# Mutating a minibinder against an N-acetyltransferase domain

The site on this target, an N-acetyltransferase domain-containing protein from the FCB group, posed a problem of mixed chemistry. Basic and acidic side chains lay among neutral polar groups and a few nonpolar ones, spread over helices, strands and loops. A binder had to cover this surface while compensating the polar groups for the water it displaced.

Target sequence: MQDDPLIDGYTIGPARPEELEPICDIAKVAWESIHDAVIELVGAPIHEAVSGNWRERKANQIRRQYENNANWVLSVRSGGAVAGFVTFAIDEEMSLGTIRNNAVEAGHQGKGIATAMYCHVLDRFRLAGLAYASVTTGLDSGHAPARRAYEKVGFDLRREDVTYYQAL

Starting 79-residue minibinder: VNYDESDNAALYKLLMRAQHQFPSLFGFDFEPEDFIDLFKKRGMSDSEAAQRLEEEEGGDDAEAFLRRLVNDPPDDDDV

Structure prediction before any mutation:
């Protein structure tokens, strides 16, 4: 398994099998603020109806990503412990790399790790000869730090989507 | 005879492309992996699902197929 330097005190490389469940645990914590923001927007009843099982679904999404291609799930490490993760996909026919799920564990935030992770994945896409990169995030306040980090690493073209709800 | 990628990898690729083409089908937290789970729940093999999406690739019929999976209960019992 290859470990690359990331930022001072951190390395990045394909997730080891024993790191998968720690990665899922980081995601369950990281997505709490996202789901709290959705509850503020649409209310708890609608959120429970459409996303009430989100912790298990997020973990299963990451497990299936690992099952599909373990090399597309990267662990960020500090002293051998998982400090963050990023997943991605490559479609050579579309010449498109997609940054997917990612988070930095709370104790490691505020150090530029997220920006460094995104730069590292973009470099992997360039080495693969890809012409384009994509990432999707939300417009809510919970996603503002992610939006700033993506824009900082060069994501400059944006398409917006909106979902409406009503109680009947 | 060409050596094909696995049925799971092919289905995964098609779902990732559908996500780019029809992002509203996925919303903020529904991912390709959730569709894989829906196909399995309906008793559809990875190859059947991939074939269905490949035949409809990039068309309105592919979108309608995926939207029906999310929104409608099956007319028949689970297999």
């Amino acid at each position: 398994m290859q470990d690359d330097p990331l930022i001072d005190g951190y390395t990045i490389g394909p997730a080891r099998p024993e790191e998968l469940e720690p990665i899922c645990d980081i995601a369950k914590v990281a997505w709490e603020s996202i789901h709290d923001a959705v509850i503020e927007l649409v209310g708890a009843p609608i959120h429970e109806a459409v996303s009430g099982n989100w912790r298990e679904r997020k973990a299963n999404q990451i497990r299936r990503q690992y099952e599909n291609n373990a090399n597309w799930v990267l662990s960020v490490r500090s002293g051998g412990a998982v400090a963050g993760f990023v997943t991605f996909a490559i479609d050579e026919e579309m010449s498109l790399g997609t940054i997917r799920n990612n988070a930095v564990e709370a104790g490691h935030q505020g150090k530029g790790i997220a920006t460094a992770m995104y730069c590292h994945v973009l470099d992997r896409f360039r080495l693969a000869g890809l012409a384009y990169a994509s990432v999707t995030t939300g417009l809510d306040s919970g996603h503002a730090p992610a939006r700033r980090a993506y824009e900082k690493v060069g994501f400059d073209l944006r398409r917006e989507d909106v979902t409406y709800y009503q109680a009947l | 005879v060409n050596y094909d990628e696995s049925d799971n990898a092919a289905l995964y690729k098609l779902l990732m492309r559908a996500q780019h083409q029809f992002p509203s089908l996925f919303g903020f937290d529904f991912e390709p992996e959730d569709f894989i789970d829906l196909f399995k729940k309906r008793g559809m093999s990875d190859s059947e699902a991939a074939q269905r999406l490949e035949e409809e690739e990039g068309g309105d019929d592919a979108e309608a197929f995926l939207r029906r999976l999310v929104n409608d209960p099956p007319d028949d019992d689970d297999v």

All structures and binding outcomes described here were predicted by computer, not measured. Each mutant was made from the working design, the best binder up to that point, and compared with it. Mutations always refer to the binder.

## Y12H, F30R and K40R

Predicted engagement of the target intensified with Y12H, F30R and K40R. In helix 1, H12 kept the tyrosine's hydrogen bond to target R100 and added one to target N68. In helix 2, R40 formed a salt bridge with target E67, although it lay near the like-charged target R64. Loop residue 30 remained peripheral, while binder K13 gained contact with target D91. The new polar pairings plausibly helped, but no mutation was tested alone. All three were carried forward.

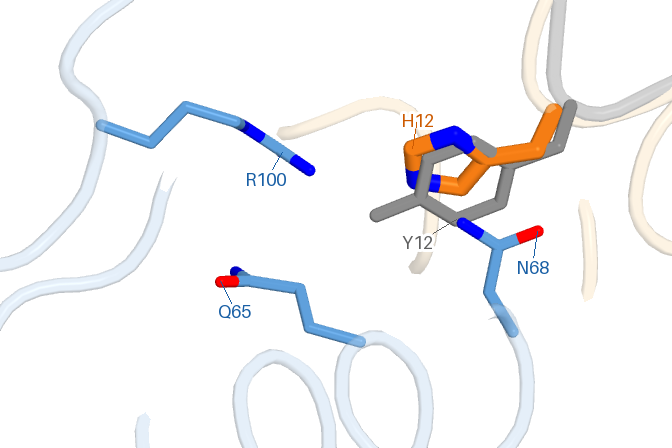
Y12H beside target Q65, N68 and R100, with the old side chain gray, the new one orange and target residues blue. Each close-up shows one of several predicted models, with close polar atoms joined by dashes; only those that persist from model to model count as bonds in the text.

## N8L

Once N8L was made, the binder was predicted to grip the target more tightly. The asparagine in helix 1 had only grazed target E67 and N68, whereas leucine packed against both. Even polar residues offer carbon atoms to pack on, and leucine probably covered them better. N8L joined the working design.

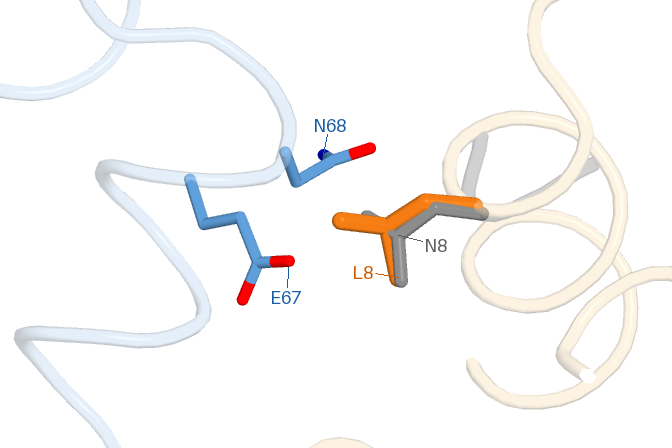
N8L beside target E67 and N68.

## R17Y, P23Y and F28Q

In the model, R17Y, P23Y and F28Q together appeared to compromise binding severely. R17 in helix 1 had formed salt bridges with target D91 and E93. In the following loop, P23 had rested on target D161, and F28 on target H35 and V38. The mutant could not be placed reliably, so its contacts were unknown. Losing both a charged anchor and an aromatic one was a plausible cause, and the mutant was discarded.

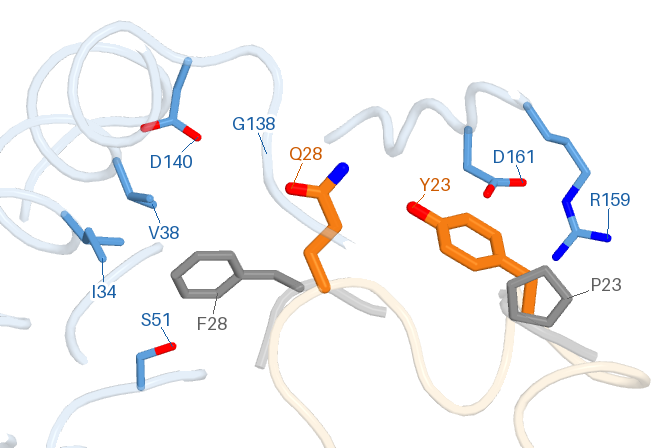
F28Q and P23Y, laid onto the earlier design's pose, with target residues including I34, V38, R159 and D161.

## H12Y, E31D and R40K

When H12Y, E31D and R40K were introduced, predicted binding was greatly weakened. The restored Y12 hydrogen-bonded to the backbone of target R64 and Q65, in place of histidine's bonds to target N68 and R100. The shorter loop residue D31 lost the salt bridge to target R100, and K40 lost the one to target E67. Preserving charge at 31 and 40 had not preserved these pairings, perhaps because reach and geometry also mattered. None was kept.

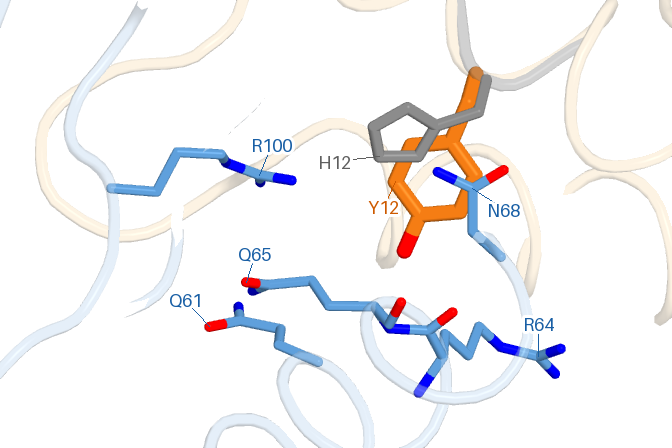
H12Y among target Q61, R64, Q65, N68 and R100.

## A9I and F28L

With A9I and F28L, predicted affinity sank below that of the working design. Position 9 in helix 1 only brushed target N68 with either side chain. L28 still packed on target V38 but no longer on target H35, suggesting that the broad aromatic ring covered this patch better. A9I could also have contributed, and both were dropped.

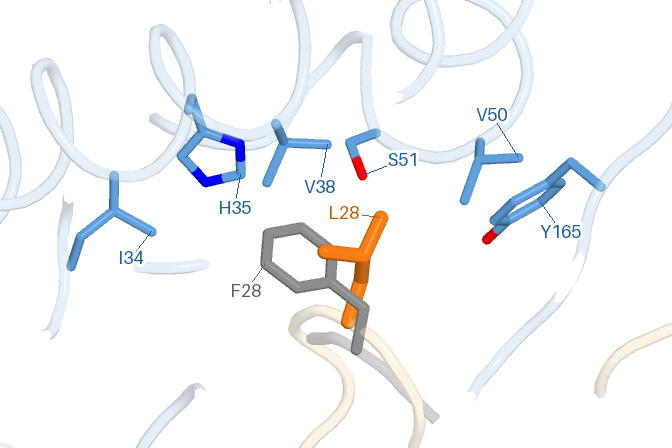
F28L with target residues including I34, H35 and V38.

## H12Y, M16F and E31D

Relative to the working design, the H12Y, M16F and E31D mutant was predicted to bind far worse. Y12 again turned to the backbone of target R64 and Q65, and binder F28 and D34 again lost packing on target H35 and Q61, respectively. F16 in helix 1 kept methionine's contacts with target T98 and R100 and added target A89, while D31 retained its salt bridge. The displaced hydrogen bonds at 12 were thus a reasonable suspect, though not an isolated one. The mutant was rejected.

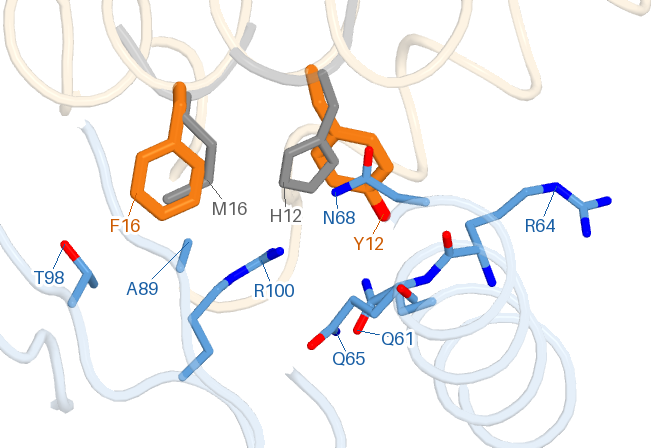
H12Y and M16F with target residues including R64, N68, A89, T98 and R100.

## R30I, E31D and R40E

Modelled engagement of the target waned with R30I, E31D and R40E. I30, like the arginine, only skimmed target R57, and D31 kept its contacts with target Q61 and R100. E40 replaced the salt bridge to target E67 with one to target R64. Removing the like-charge pairing looked attractive, but evidently did not offset the combined cost of the changes. The working design stood.

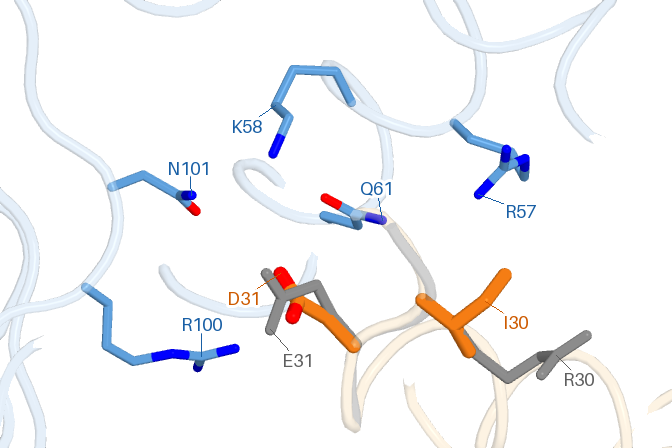
E31D and R30I near target R57, K58, Q61, R100 and N101.

## D29G and R40Y

Once D29G and R40Y were made, the binder was expected to hold the target more loosely. In the loop, glycine kept a backbone hydrogen bond to target Q61 but lost aspartate's salt bridge to target R57 and hydrogen bond to target S51. Y40 made no lasting contact. Binder F28 left target H35 for target V42, V50 and Y165, and this nonpolar packing apparently could not replace the polar links. Neither mutation was retained.

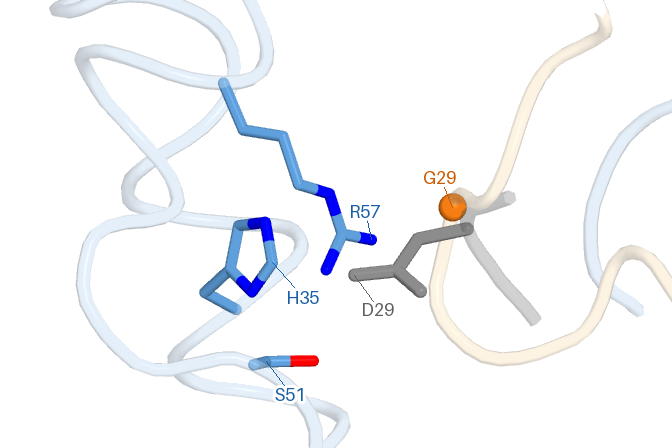
D29G near target H35, S51 and R57.

## A62L and D72N

According to the computation, A62L and D72N appeared to boost binding. Neither position 62 in helix 4 nor position 72 in a loop touched the target consistently, before or after, so the contacts did not explain the gain. An effect on the binder's own fold or net charge was conceivable. Both entered the working design.

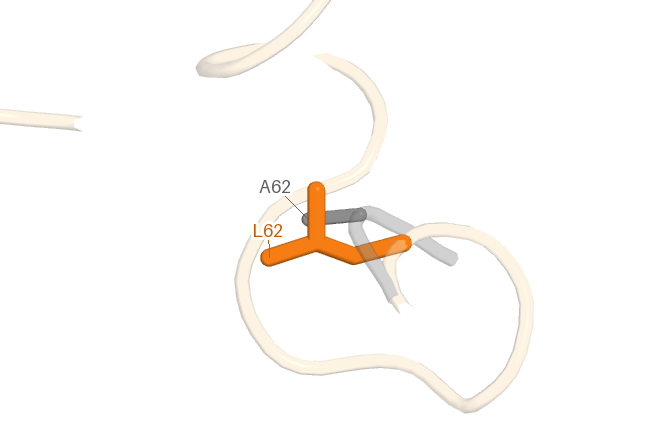
A62L, with no target residue close enough to be drawn.

## A9L, P23L and E31N

Introducing A9L, P23L and E31N weakened predicted binding. L9 remained marginal, and L23 packed on target R159 and D161 as proline had. Neutral N31 hydrogen-bonded to target Q61 but gave up the salt bridge to target R100, and binder H12 lost its hydrogen bond to target N68. These losses may have outweighed the new bond, and the mutant was set aside.

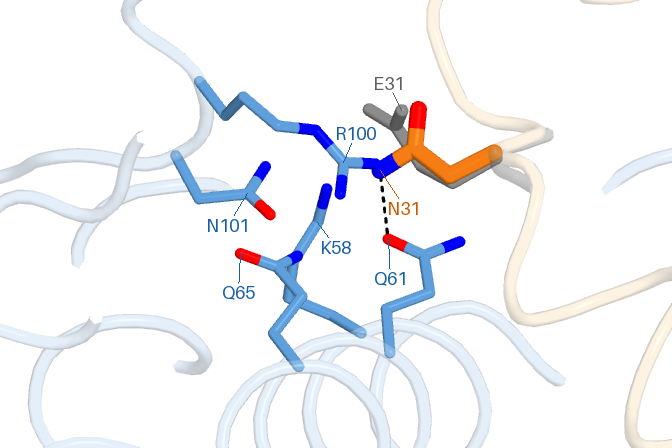
E31N among target K58, Q61, Q65, R100 and N101.

## E57K

The computed affinity of the E57K mutant stayed roughly level with the working design. This loop position had no persistent target contact with either charge, which probably explained the tolerance. Packing on target R64 shifted from binder D37 to binder I36. The mutation was not adopted.

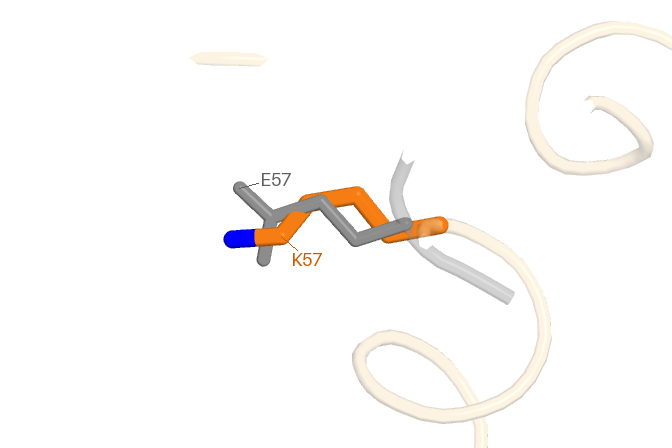
E57K, with no target residue within drawing range.

## E5R, L25V and V70L

Relative to the working design, the E5R, L25V and V70L mutant was predicted to bind about the same. Loop positions 5 and 25 and helix 4 position 70 made no steady contact with the target in either form. Binder R30 gained a hydrogen bond to the backbone of target V50, without evident benefit. The working design was unchanged.

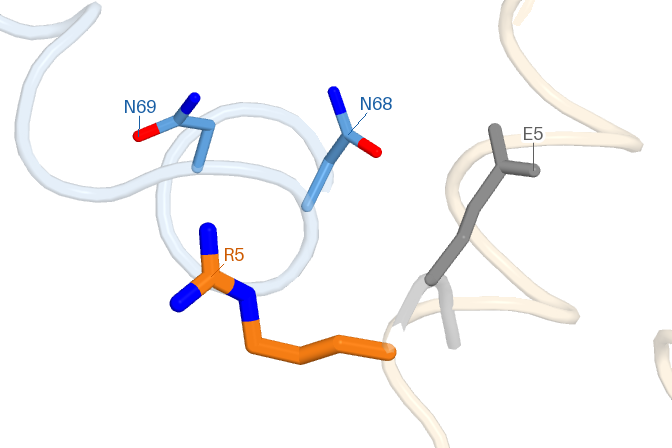
E5R near target N68 and N69, with the old binder laid onto the new pose.

## D29N and D34Q

Predicted engagement fell steeply with D29N and D34Q. Loop residue D29 and helix 2 residue D34 had each formed a salt bridge with target R57 and a hydrogen bond with target Q61. N29 kept only the bond to target S51, and Q34 merely grazed target R57. Amides can hydrogen-bond but cannot balance an arginine's charge, which probably undid this cluster. Both were rejected.

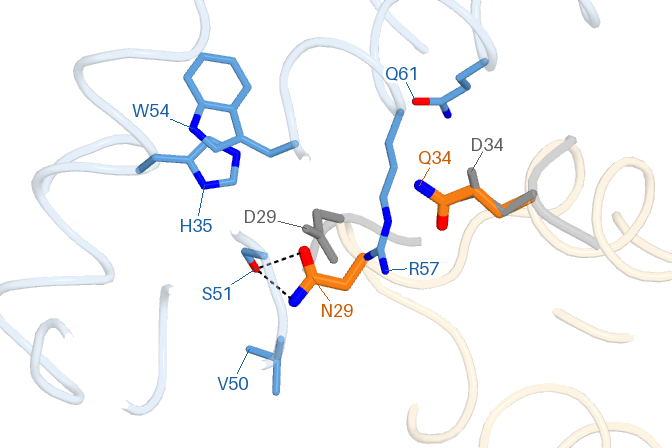
D29N and D34Q with target residues including S51, W54, R57 and Q61.

## K13G, E31D and R40L

Once K13G, E31D and R40L were made, the modelled grip became much looser. G13 lost lysine's faint contacts with target D91 and E93, and glycine may also have destabilized helix 1. D31 kept its salt bridge, but L40 lost the one to target E67 and hardly reached target R64. The blame could not be apportioned, and none was carried forward.

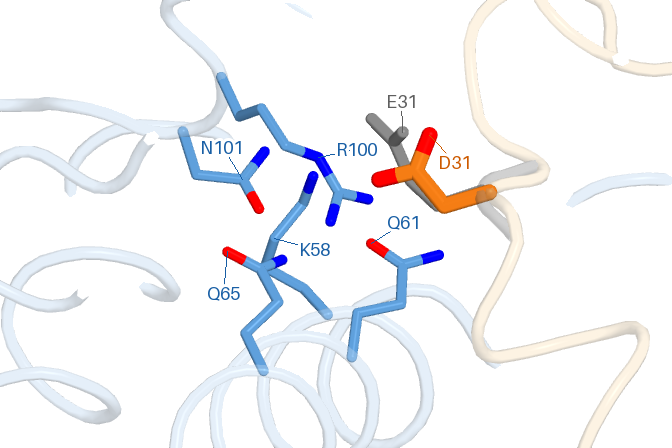
E31D among target K58, Q61, Q65, R100 and N101.

## E5R, Q19A and G58A

In the prediction, E5R, Q19A and G58A appeared neutral together. Positions 5 and 58 in loops and 19 in helix 1 had no stable target contact before or after. Binder E31 gained a salt bridge to target K58 and a hydrogen bond to target N101, so extra contacts again brought no clear advantage. The mutant was not kept.

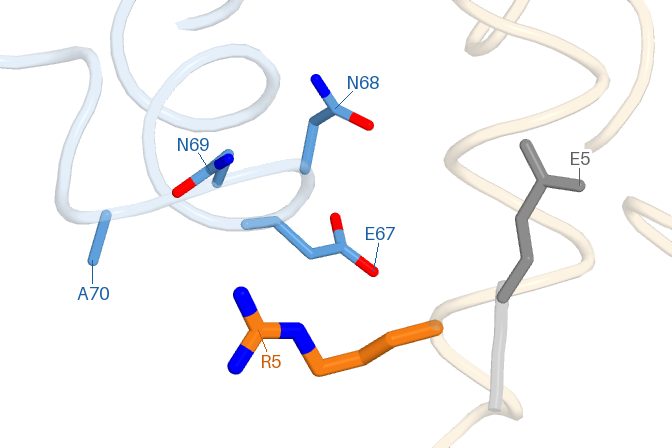
E5R near target E67, N68, N69 and A70, with the old binder laid onto the new pose.

## L8W and P32W

When L8W and P32W were introduced, computed binding was sharply weakened. W8 extended leucine's packing to target R64. In helix 2, W32 packed on target A89 and R100, where proline had only brushed the arginine. Meanwhile, binder H12 lost its hydrogen bond to target R100, and binder M16 left target T98 and R100 for D91. The bulky rings seemed to have displaced more useful contacts than they supplied. Both were discarded.

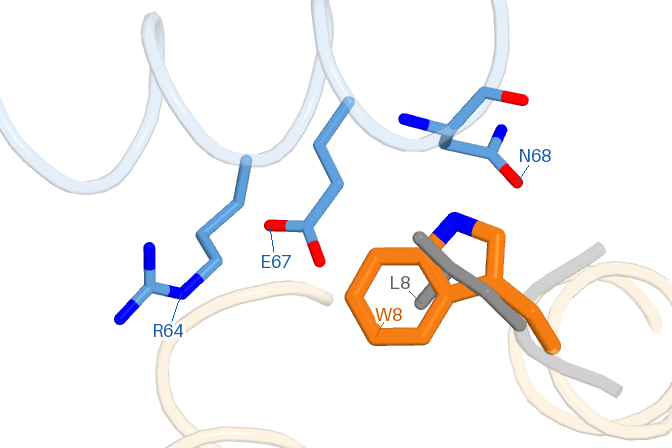
L8W beside target R64, E67 and N68.

## K13R, M16H and R40Q

With K13R, M16H and R40Q, expected affinity dropped far below that of the working design. R13 stayed peripheral. H16 hydrogen-bonded to target T98 but lost methionine's packing on target R100, and binder H12 lost its bond to that arginine. Q40 exchanged the salt bridge with target E67 for a hydrogen bond to target R64. Disruption around target R100 and E67 was a likely cause, and the mutant was dropped.

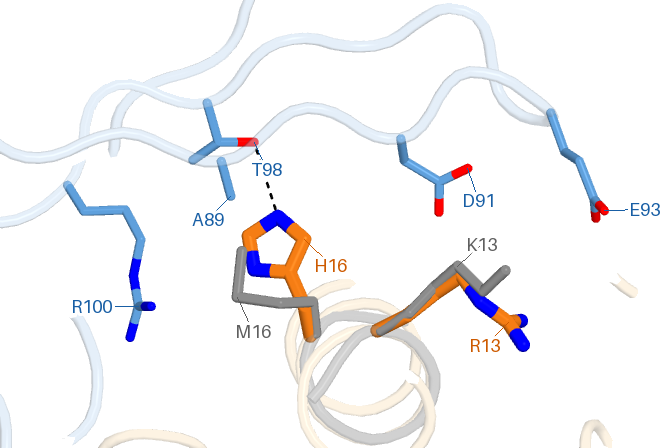
M16H and K13R near target A89, D91, E93, T98 and R100.

## K13F, R17K and H20Y

Relative to the working design, the K13F, R17K and H20Y mutant was predicted to bind much worse. All three lay in helix 1. F13 packed on target D91, while K17 kept the salt bridge to target E93 but lost target D91 and M94. Y20 packed on target M94 and L96 and hydrogen-bonded to target T98, but lost the backbone hydrogen bond with target R159. Leaving the D91 carboxylate beside a nonpolar ring without its arginine partner may have been costly. None was retained.

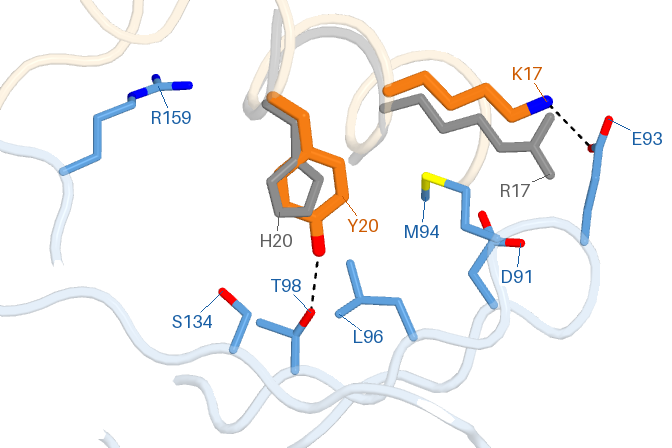
H20Y and R17K with target residues including D91, E93, M94, L96, T98 and R159.

## The final design and what the target favored

The best design carried N8L, Y12H, F30R, K40R, A62L and D72N. It was predicted to bind far better than the starting design, with a confidently modelled interface.

Final sequence: VNYDESDLAALHKLLMRAQHQFPSLFGFDREPEDFIDLFRKRGMSDSEAAQRLEEEEGGDDLEAFLRRLVNNPPDDDDV

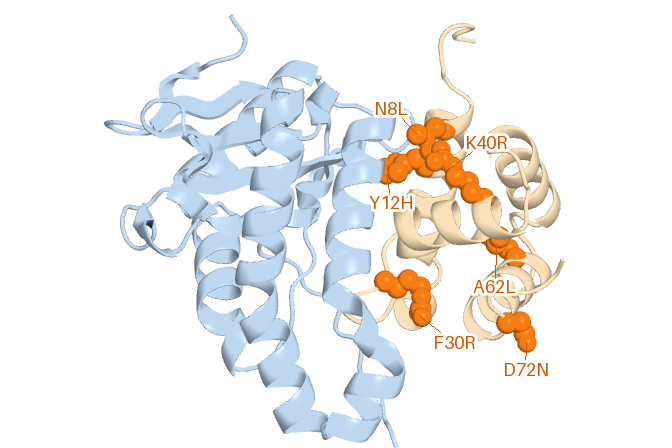
The final complex, with the target pale blue, the binder pale orange and side chains that differ from the start as orange spheres.

Along helix 1, the predictions favored leucine at 8 against target E67 and N68, the only gain traced to a single mutation. The other preferences were inferred from combined changes. They included histidine at 12, hydrogen-bonding to target N68 and R100, methionine at 16 on target T98 and R100, arginine at 17 spanning target D91 and E93, and histidine at 20 against target L96 and R159.

In the loop and helix 2, the predictions favored an aromatic F28 on target H35 and V38, followed by acids facing the target's arginines: D29 and D34 for R57, E31 and the never-mutated E33 for R100, and the likewise untested D37 for R64. Arginine at 40 reached target E67, a pairing that every replacement lost.

The predictions argued against neutralizing the acids at 29, 31 and 34, shortening E31, swapping either interface arginine for lysine, or crowding the neighborhood of target R100 with large rings. Added contacts did not help when established polar pairings were lost to make them.